# A minibinder against an aminomethyltransferase folate-binding domain-containing protein

The target was an aminomethyltransferase folate-binding domain-containing protein from Actinomycetota.

Target sequence: MSRAFLSPSRCDAGTLTSPLRRALEGANSAAVRDLSLEGVVEIRGDSDLVEVAEGEDLVRLSPQRGYIFTDGDPADVAERLRAGGVLAYDATGALAGMAIESEQVVRRLTDLDLDELPTSGPFAHVTAIVRRADDGWVEVYVQQEYGHYVAEAVVDALTGLDTSRGLTRGQTPDVSDPDGSPA

Starting binder: GFDFMDFKDFKKMSSEELFSFLEEFVEKYPKYKELYDIFLEQDYDPDEIHLAAISFANYILIQYEFDKLQ

Predicted complex (target, then binder):
């Protein structure tokens, strides 16, 4: 008797180290998380032909180009889309990604409307895909060759925010608004 | 041309094999040279560079596949 194994939504890196390890090294995991190697499908084709299934999230870079994020197997999603006439490739592992807890950090790096996510546009001067996770964190994805640069920009913004908070003399963290938990 | 390879295929290659692949690729298809130069400018640490190269190779080969259709 065999058991069906679900493929992960991201690449299995094995023992290999994340390309963002250095840039994110010292950052608090409660503030930023490494999402590199996210399971995605890159597509080309007419918007009308792209059928988005339950558990999938389509983000367009242009009318003819986009990415589908999935909790399932990206290879199966790509195959389904190709059967429906969409040019599609399993691009799992091709994007650098990170999740950011603080909207203050995000707003320092982009003018995108955070109430209209998912969207695409400039983030730290790089074209990015920006999504809202179920837990409220903001996810940012860029082409891998920009990953270090963007990750360093995020960490710099985190450091700037922490420095501003640390310079507020005479206050303790509990003076922070209890009902204003980090967003 | 180059046969399509996915992440799992590139993962079997060493860093040296990946960079040999990338150098050969951009030599044959110079339109991708600028993107490769941007990748090299990221100056990944030695422990990061293997997976970074896998990721970049996967991405650029997908772009090549789409570009062939135009």
């Amino acid at each position: 008797m065999s058991r069906a194994f679900l493929s992960p939504s991201r690449c299995d890196a094995g023992t290999l180290t994340s390309p963002l390890r250095r840039a994110l090294e010292g950052a608090n995991s409660a503030a930023v998380r490494d999402l590199s190697l996210e399971g995605v499908v890159e597509i080309r084709g007419d918007s009308d032909l792209v059928e988005v299934a339950e558990g999938e999230d389509l983000v367009r870079l242009s009318p003819q180009r986009g990415y589908i994020f999935t909790d399932g197997d990206p290879a199966d999603v790509a195959e389904r889309l190709r059967a429906g006439g969409v040019l599609a490739y399993d691009a799992t592992g091709a994007l650098a990604g990170m999740a950011i807890e603080s909207e203050q950090v995000v707003r320092r790096l982009t003018d995108l409307d955070l109430d209209e996510l998912p969207t695409s546009g400039p983030f730290a001067h790089v074209t990015a895909i920006v999504r809202r996770a179920d837990d409220g964190w903001v996810e940012v994805y860029v082409q891998q060759e920009y990953g270090h640069y963007v990750a360093e920009a995020v960490v710099d913004a985190l450091t700037g925010l922490d420095t501003s908070r640390g310079l507020t003399r005479g206050q303790t963290p509990d003076v922070s608004d209890p009902d204003g938990s980090p967003a | 041309g180059f046969d399509f390879m996915d992440f799992k295929d590139f993962k079997k290659m060493s860093s040296e094999e990946l960079f040999s692949f990338l150098e050969e690729f951009v030599e044959k298809y110079p339109k991708y040279k600028e993107l490769y130069d941007i990748f090299l400018e990221q100056d990944y640490d030695p422990d990061e560079i293997h997976l970074a190269a896998i990721s970049f190779a996967n991405y650029i080969l997908i772009q090549y596949e789409f570009d062939k259709l135009q």

Every structure and every effect on binding described here was computed, not measured.

## The binder's central loop and flanking helices

The first mutant was p.Phe4Asp + p.Gln42Ile + p.Tyr59Thr + p.Gln63Tyr. Binder Phe4 had rested on target Tyr89, Gln42 had hydrogen-bonded to the target backbone at Glu145, His148 and Tyr149, Tyr59 to target Arg65 and Gln143, and Gln63 to target Glu42 and Arg44. Predicted binding was greatly reduced. The binder shifted and these interactions disappeared, a plausible cause of the decline.

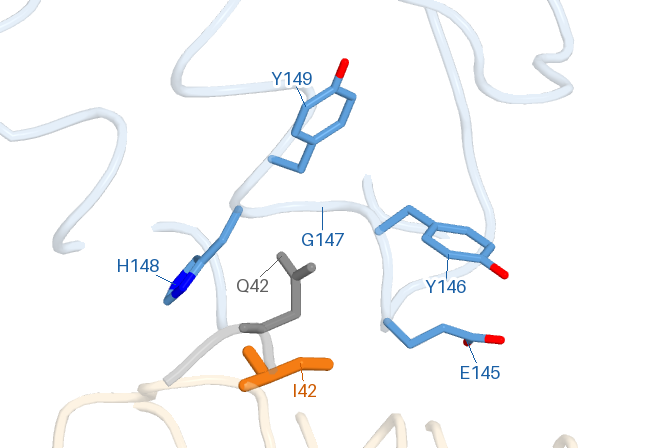
Binder p.Gln42Ile (old side chain gray, new orange) beside target Glu145, His148 and Tyr149 (blue). Dashes in these pictures mark polar contacts in a single prediction; the text goes by what most predictions agree on, which may be fewer bonds.

In p.Gln42Met + p.Asp45Ala + p.Ile54Val, the same glutamine was replaced along with Asp45, salt-bridged to target Arg21 and Arg22, and Ile54, which grazed target Leu16. The mutant scored below the start. The binder moved, the Asp45 bridges were lost, and Met42 only lay against target Glu145. Like isoleucine, methionine lacks the amide that probably suited this stretch of target backbone.

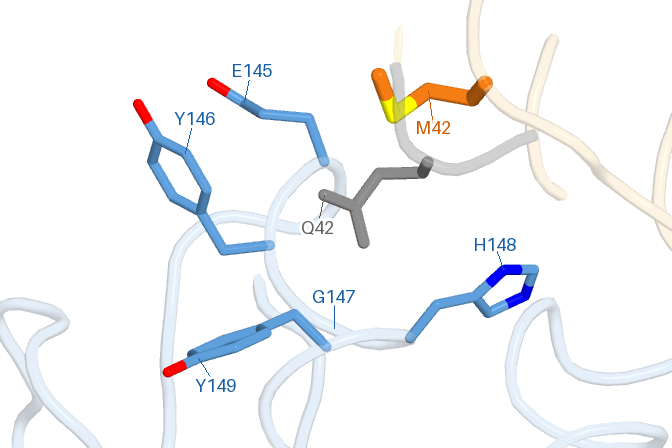
Binder p.Gln42Met beside target Glu145, His148 and Tyr149.

Next came p.Phe7Tyr + p.Lys11Arg + p.Asp43Pro + p.Ser55Thr. Binder Phe7 had touched target Cys11, Leu37 and Gly93; the others had hydrogen-bonded, respectively, to target Asp12, Arg22, and both Gly93 and Gln144. Predicted affinity decreased sharply. Tyr7 met only target Thr92, and Thr55 lost target Gln144, so the added hydroxyl or methyl may have fitted poorly.

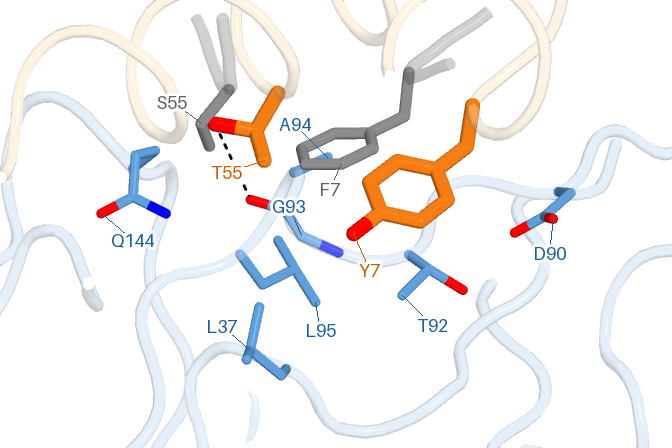
Binder p.Phe7Tyr + p.Ser55Thr near target Leu37, Thr92, Gly93 and Gln144.

## Along the binder's fourth helix

The changes p.Lys11Asp + p.Ile38Tyr + p.Tyr59Leu affected Lys11 at target Asp12 and Ala13, Ile38 against target Glu145 and Tyr146, and the hydrogen-bonding Tyr59. The predicted effect was strongly negative. The binder could not be placed reliably, leaving no contacts to explain why.

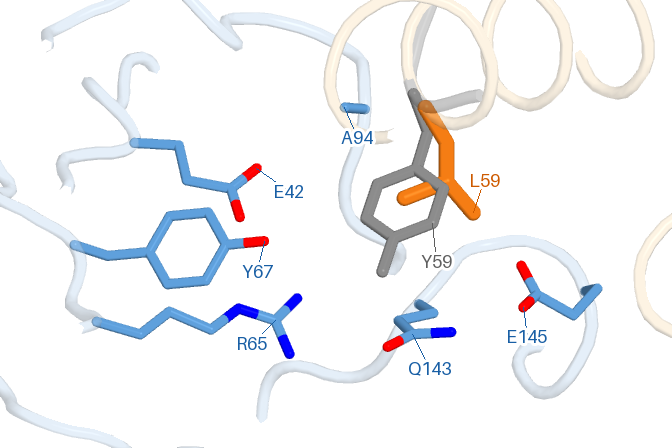
Binder p.Tyr59Leu, superimposed on the earlier pose, near target Arg65, Ala94 and Gln143.

Binder Tyr59 changed again in p.Tyr44Ser + p.Asp47Thr + p.His50Leu + p.Tyr59His. Tyr44 had covered target Pro19 and His148, Asp47 had paired with target Arg21, and His50 had touched target Leu16. This mutant scored far below the start. Its placement was uncertain, though losing a ring and a salt bridge together may have contributed.

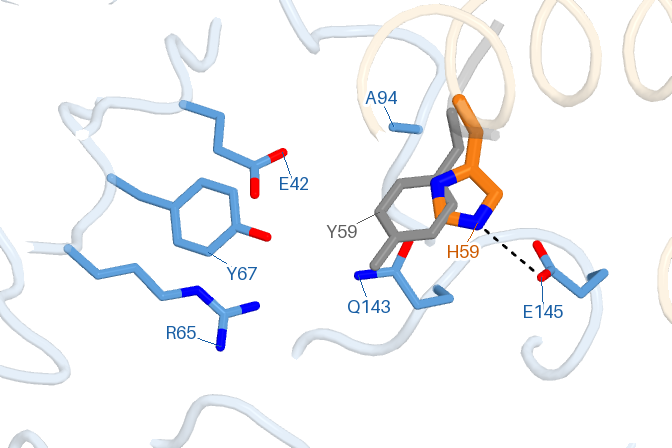
Binder p.Tyr59His near target Arg65, Ala94 and Gln143.

Before p.Asp3Glu + p.Ala52Gly + p.Ser55Asn + p.Ile62Val, binder Asp3 had no stable partner, Ala52 touched target Pro19, Ser55 hydrogen-bonded to target Gly93 and Gln144, and Ile62 lay on target Tyr89 and Ala91. Predicted binding was improved, and all four changes were carried forward. Asn55 packed against the serine's partners without hydrogen bonds, Gly52 and Val62 made less contact, and binder Asn58 gained a hydrogen bond to the backbone of target Asp90. The smaller residues perhaps let the helix settle differently.

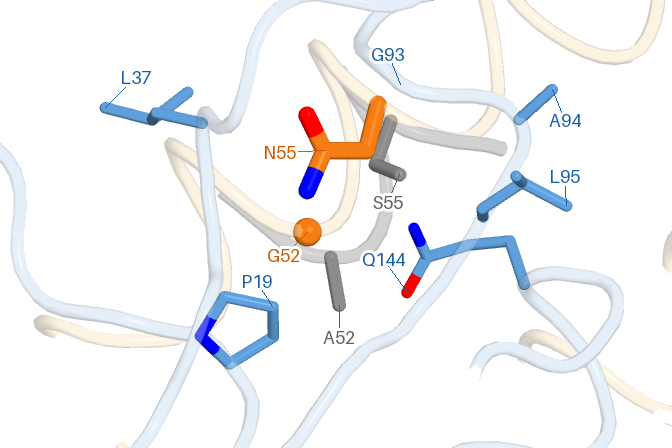
Binder p.Ala52Gly + p.Ser55Asn near target Pro19, Gly93 and Gln144.

## Around target Arg21 and Arg22

The mutant p.Asp45Glu + p.Glu48Asp + p.Tyr59His altered Asp45, which bridged both target arginines, Glu48, which hydrogen-bonded to their backbone, and Tyr59, now bonded to target Gln143 and Glu145. Predicted affinity decreased relative to the best design so far. In a shifted pose, His59 kept those bonds, while each acid paired with one arginine. Asp48 was possibly too short to reach the backbone.

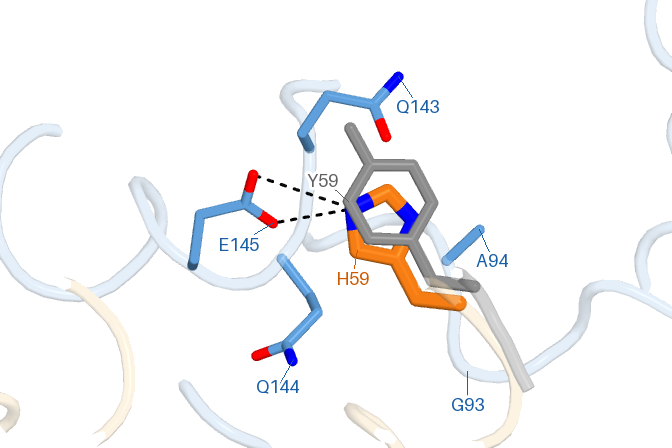
Binder p.Tyr59His near target Ala94, Gln143, Gln144 and Glu145.

With p.Asp47Ala + p.Glu48Arg + p.Ile54Leu + p.Asn58Asp, binder Glu48 was replaced alongside Asp47 on target Thr17, Ile54 near target Leu16, and Asn58, bonded to the target backbone at Asp90, Thr92 and Gly93. Predicted binding was severely reduced, and no dependable pose emerged. Arg48 may have been repelled by the target arginines, and aspartate cannot donate hydrogen bonds as an amide does.

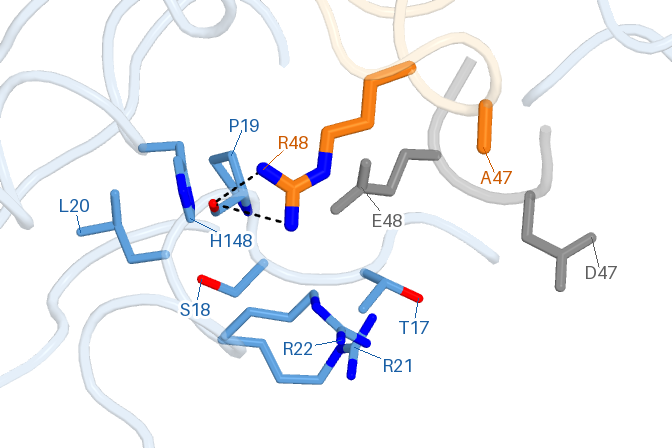
Binder p.Asp47Ala + p.Glu48Arg near target Thr17, Pro19, Arg21 and Arg22.

The combination p.Asp6Ser + p.Asp43Gly + p.Tyr44Phe + p.Tyr59Glu replaced the binder's peripheral Asp6, Asp43 paired with target Arg22, Tyr44 on target Pro19, and Tyr59 against target Glu145. It scored far below the best design so far. The binding mode was unresolved; a lost salt bridge or repulsion between the glutamates could have been responsible.

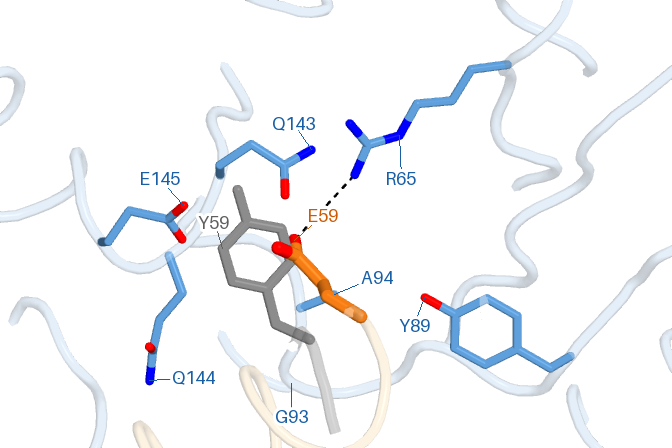
Binder p.Tyr59Glu near target Ala94, Gln143 and Glu145.

In p.Phe7Tyr + p.Tyr44Phe + p.Asp47Lys, Phe7 had nestled against target Leu37, Thr92 and Gly93, Tyr44 against target Pro19, and Asp47 against target Thr17. The predicted effect was large and negative. Phe44 kept its partner, but Tyr7 again met only target Thr92, and Lys47 brushed target Arg21. Poorer ring packing and like charges were plausible causes.

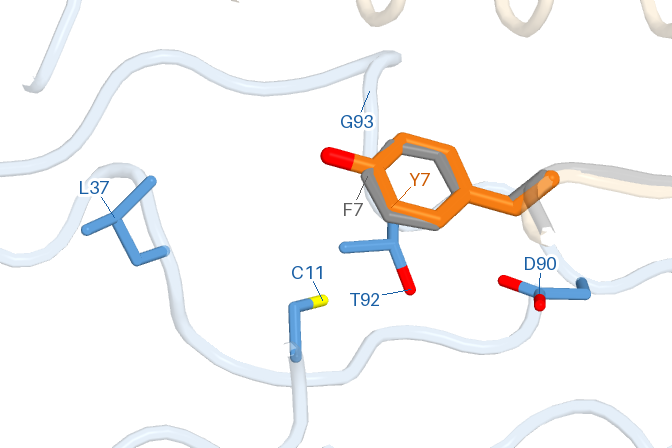
Binder p.Phe7Tyr near target Leu37, Thr92 and Gly93.

The changes p.Glu48Tyr + p.Gln63Tyr + p.Phe66Leu removed the binder's backbone-binding Glu48, Gln63 bonded to target Glu42, and Phe66, spread over target Glu42, Ile43, Arg44, Leu87 and Tyr89. Predicted affinity decreased steeply. With no trustworthy pose, the loss of the carboxylate and the broad ring contact could only be suspected.

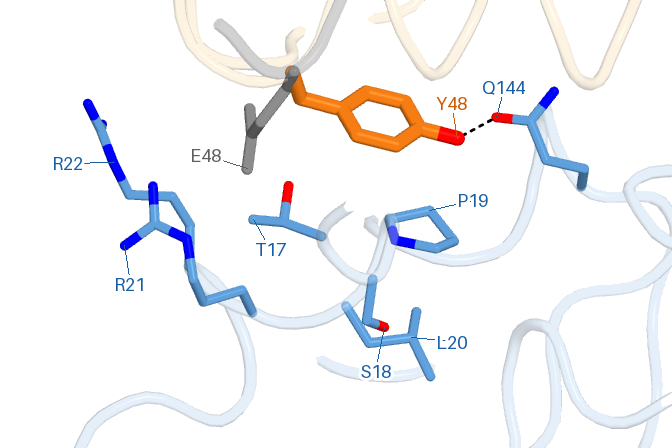
Binder p.Glu48Tyr near target Pro19, Arg21 and Arg22.

## Around target Gly93 and Gln143 to His148

Before p.Phe2Ile + p.Phe4Tyr + p.Tyr44Phe + p.Tyr59Gly, binder Phe2 had no lasting contact, Phe4 touched target Tyr89, Tyr44 touched target Pro19, and Tyr59 engaged target Ala94, Gln143 and Glu145. The mutant scored above the best design so far and replaced it. Tyr4 kept its partner, while Gly59 merely grazed target Ala94. Binder Phe44 and Gln42 gained contacts with target His148, and binder Phe56 with target Glu145. Removing the side chain at 59 may have let neighbors approach, although no change was tested alone.

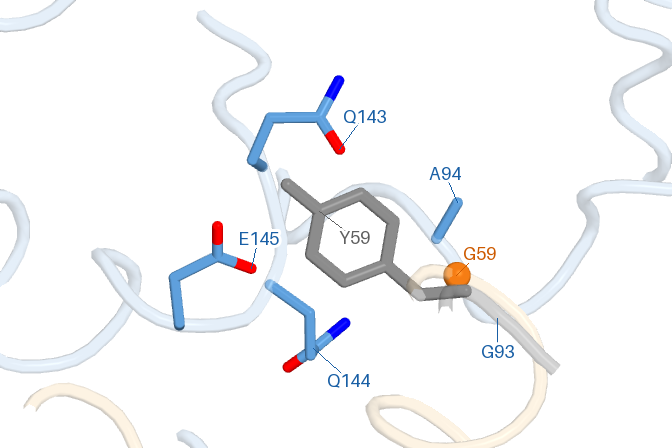
Binder p.Tyr59Gly near target Ala94, Gln143 and Glu145.

Starting residues returned in p.Phe44Tyr + p.Asn55Ser + p.Val62Ile. Phe44 had contacted target Pro19 and His148, Asn55 target Gly93 and Gln144, and Val62 target Glu42 and Tyr89. Predicted binding was much reduced. Tyr44 and Ser55 formed hydrogen bonds to the target backbone, yet binder Phe7 lost target Thr92, and binder Lys8 its salt bridge to target Asp73. Local gains apparently came at the expense of fit elsewhere.

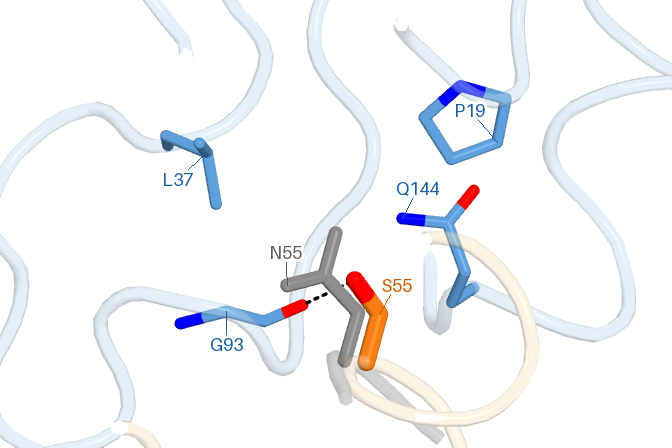
Binder p.Asn55Ser near target Gly93 and Gln144.

The mutant p.Lys11Leu + p.Leu35Lys + p.Asp45Ala changed Lys11, by then only skimming target Leu16, Leu35 against target Glu145, and Asp45, bridged to target Arg21 and Arg22. Predicted affinity increased, and all three changes were kept. Leu11 packed against target Ala13, while Lys35 formed a salt bridge with target Glu145 and a hydrogen bond with target Gln143. These gains probably outweighed the bridges that Ala45 gave up.

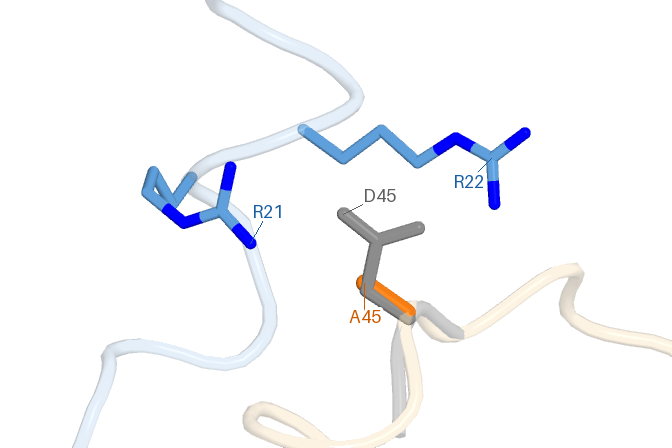
Binder p.Asp45Ala, with the two binders superimposed, beside target Arg21 and Arg22.

In p.Ile49Met + p.Asn55Ser + p.Asn58Tyr, binder Ile49 had lacked a steady partner, Asn55 had touched target Gly93 and Gln144, and Asn58 had held the target backbone at Asp90, Thr92 and Gly93. The predicted effect was strongly negative. Met49 stayed unengaged and Ser55 bonded to target Gly93, but Tyr58 kept only the hydrogen bond to target Asp90. A compact amide probably matched this loop better than a bulky ring.

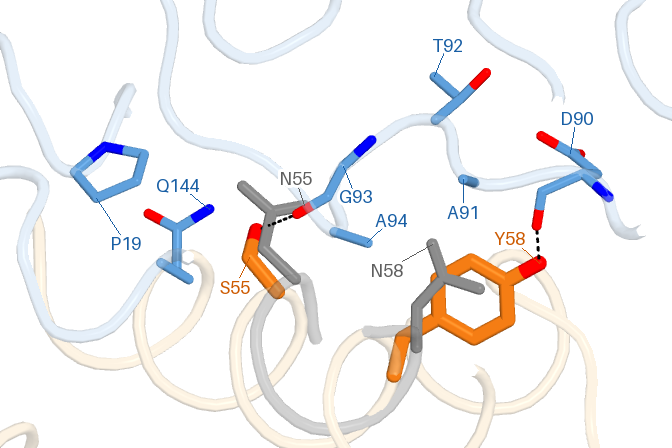
Binder p.Asn55Ser + p.Asn58Tyr near target Asp90, Thr92, Gly93 and Gln144.

## The interface as a whole

The best design overall carried p.Phe2Ile + p.Asp3Glu + p.Phe4Tyr + p.Lys11Leu + p.Leu35Lys + p.Tyr44Phe + p.Asp45Ala + p.Ala52Gly + p.Ser55Asn + p.Tyr59Gly + p.Ile62Val. It scored far above the start, with a confidently predicted interface.

Final binder: GIEYMDFKDFLKMSSEELFSFLEEFVEKYPKYKEKYDIFLEQDFAPDEIHLGAINFANGILVQYEFDKLQ

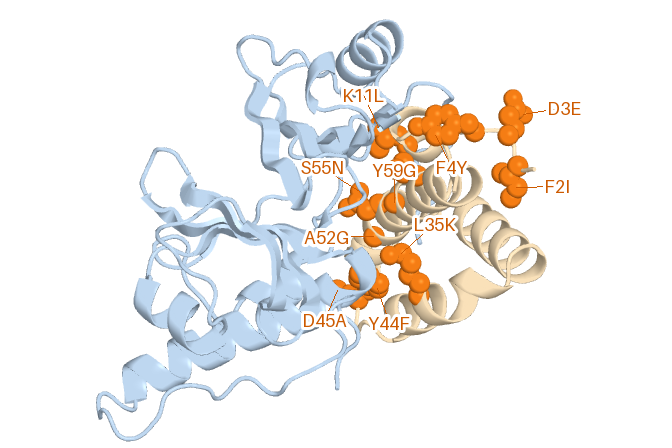
The final complex, with the target pale blue, the binder pale orange and side chains that differ from the start as orange spheres.

Because changes always came in groups, preferences at single positions remained inferences. The predictions favored binder side chains that hydrogen-bonded to the target's backbone: glutamine at 42 near target His148, glutamate at 48 at target Arg21 and Arg22, and asparagine at 58 along target Asp90 to Gly93. They also favored complementary charge, with binder aspartates at 43 and 47 facing those arginines and lysine at 35 facing target Glu145.

For packing, the favored binder had phenylalanine at 7 on target Leu37, at 44 on target Pro19 and at 66 across the target's strands, with leucine at 51 over target Leu16 and Pro19. Its fourth helix combined asparagine at 55 with small residues at 52, 59 and 62.

The predictions disfavored combinations that put tyrosine at binder position 7, 58 or 63, nonpolar residues at 42, or positive charge at 47 or 48, or that returned serine to 55. Threonine, leucine, histidine and glutamate at 59 appeared only in mutants with reduced predicted binding.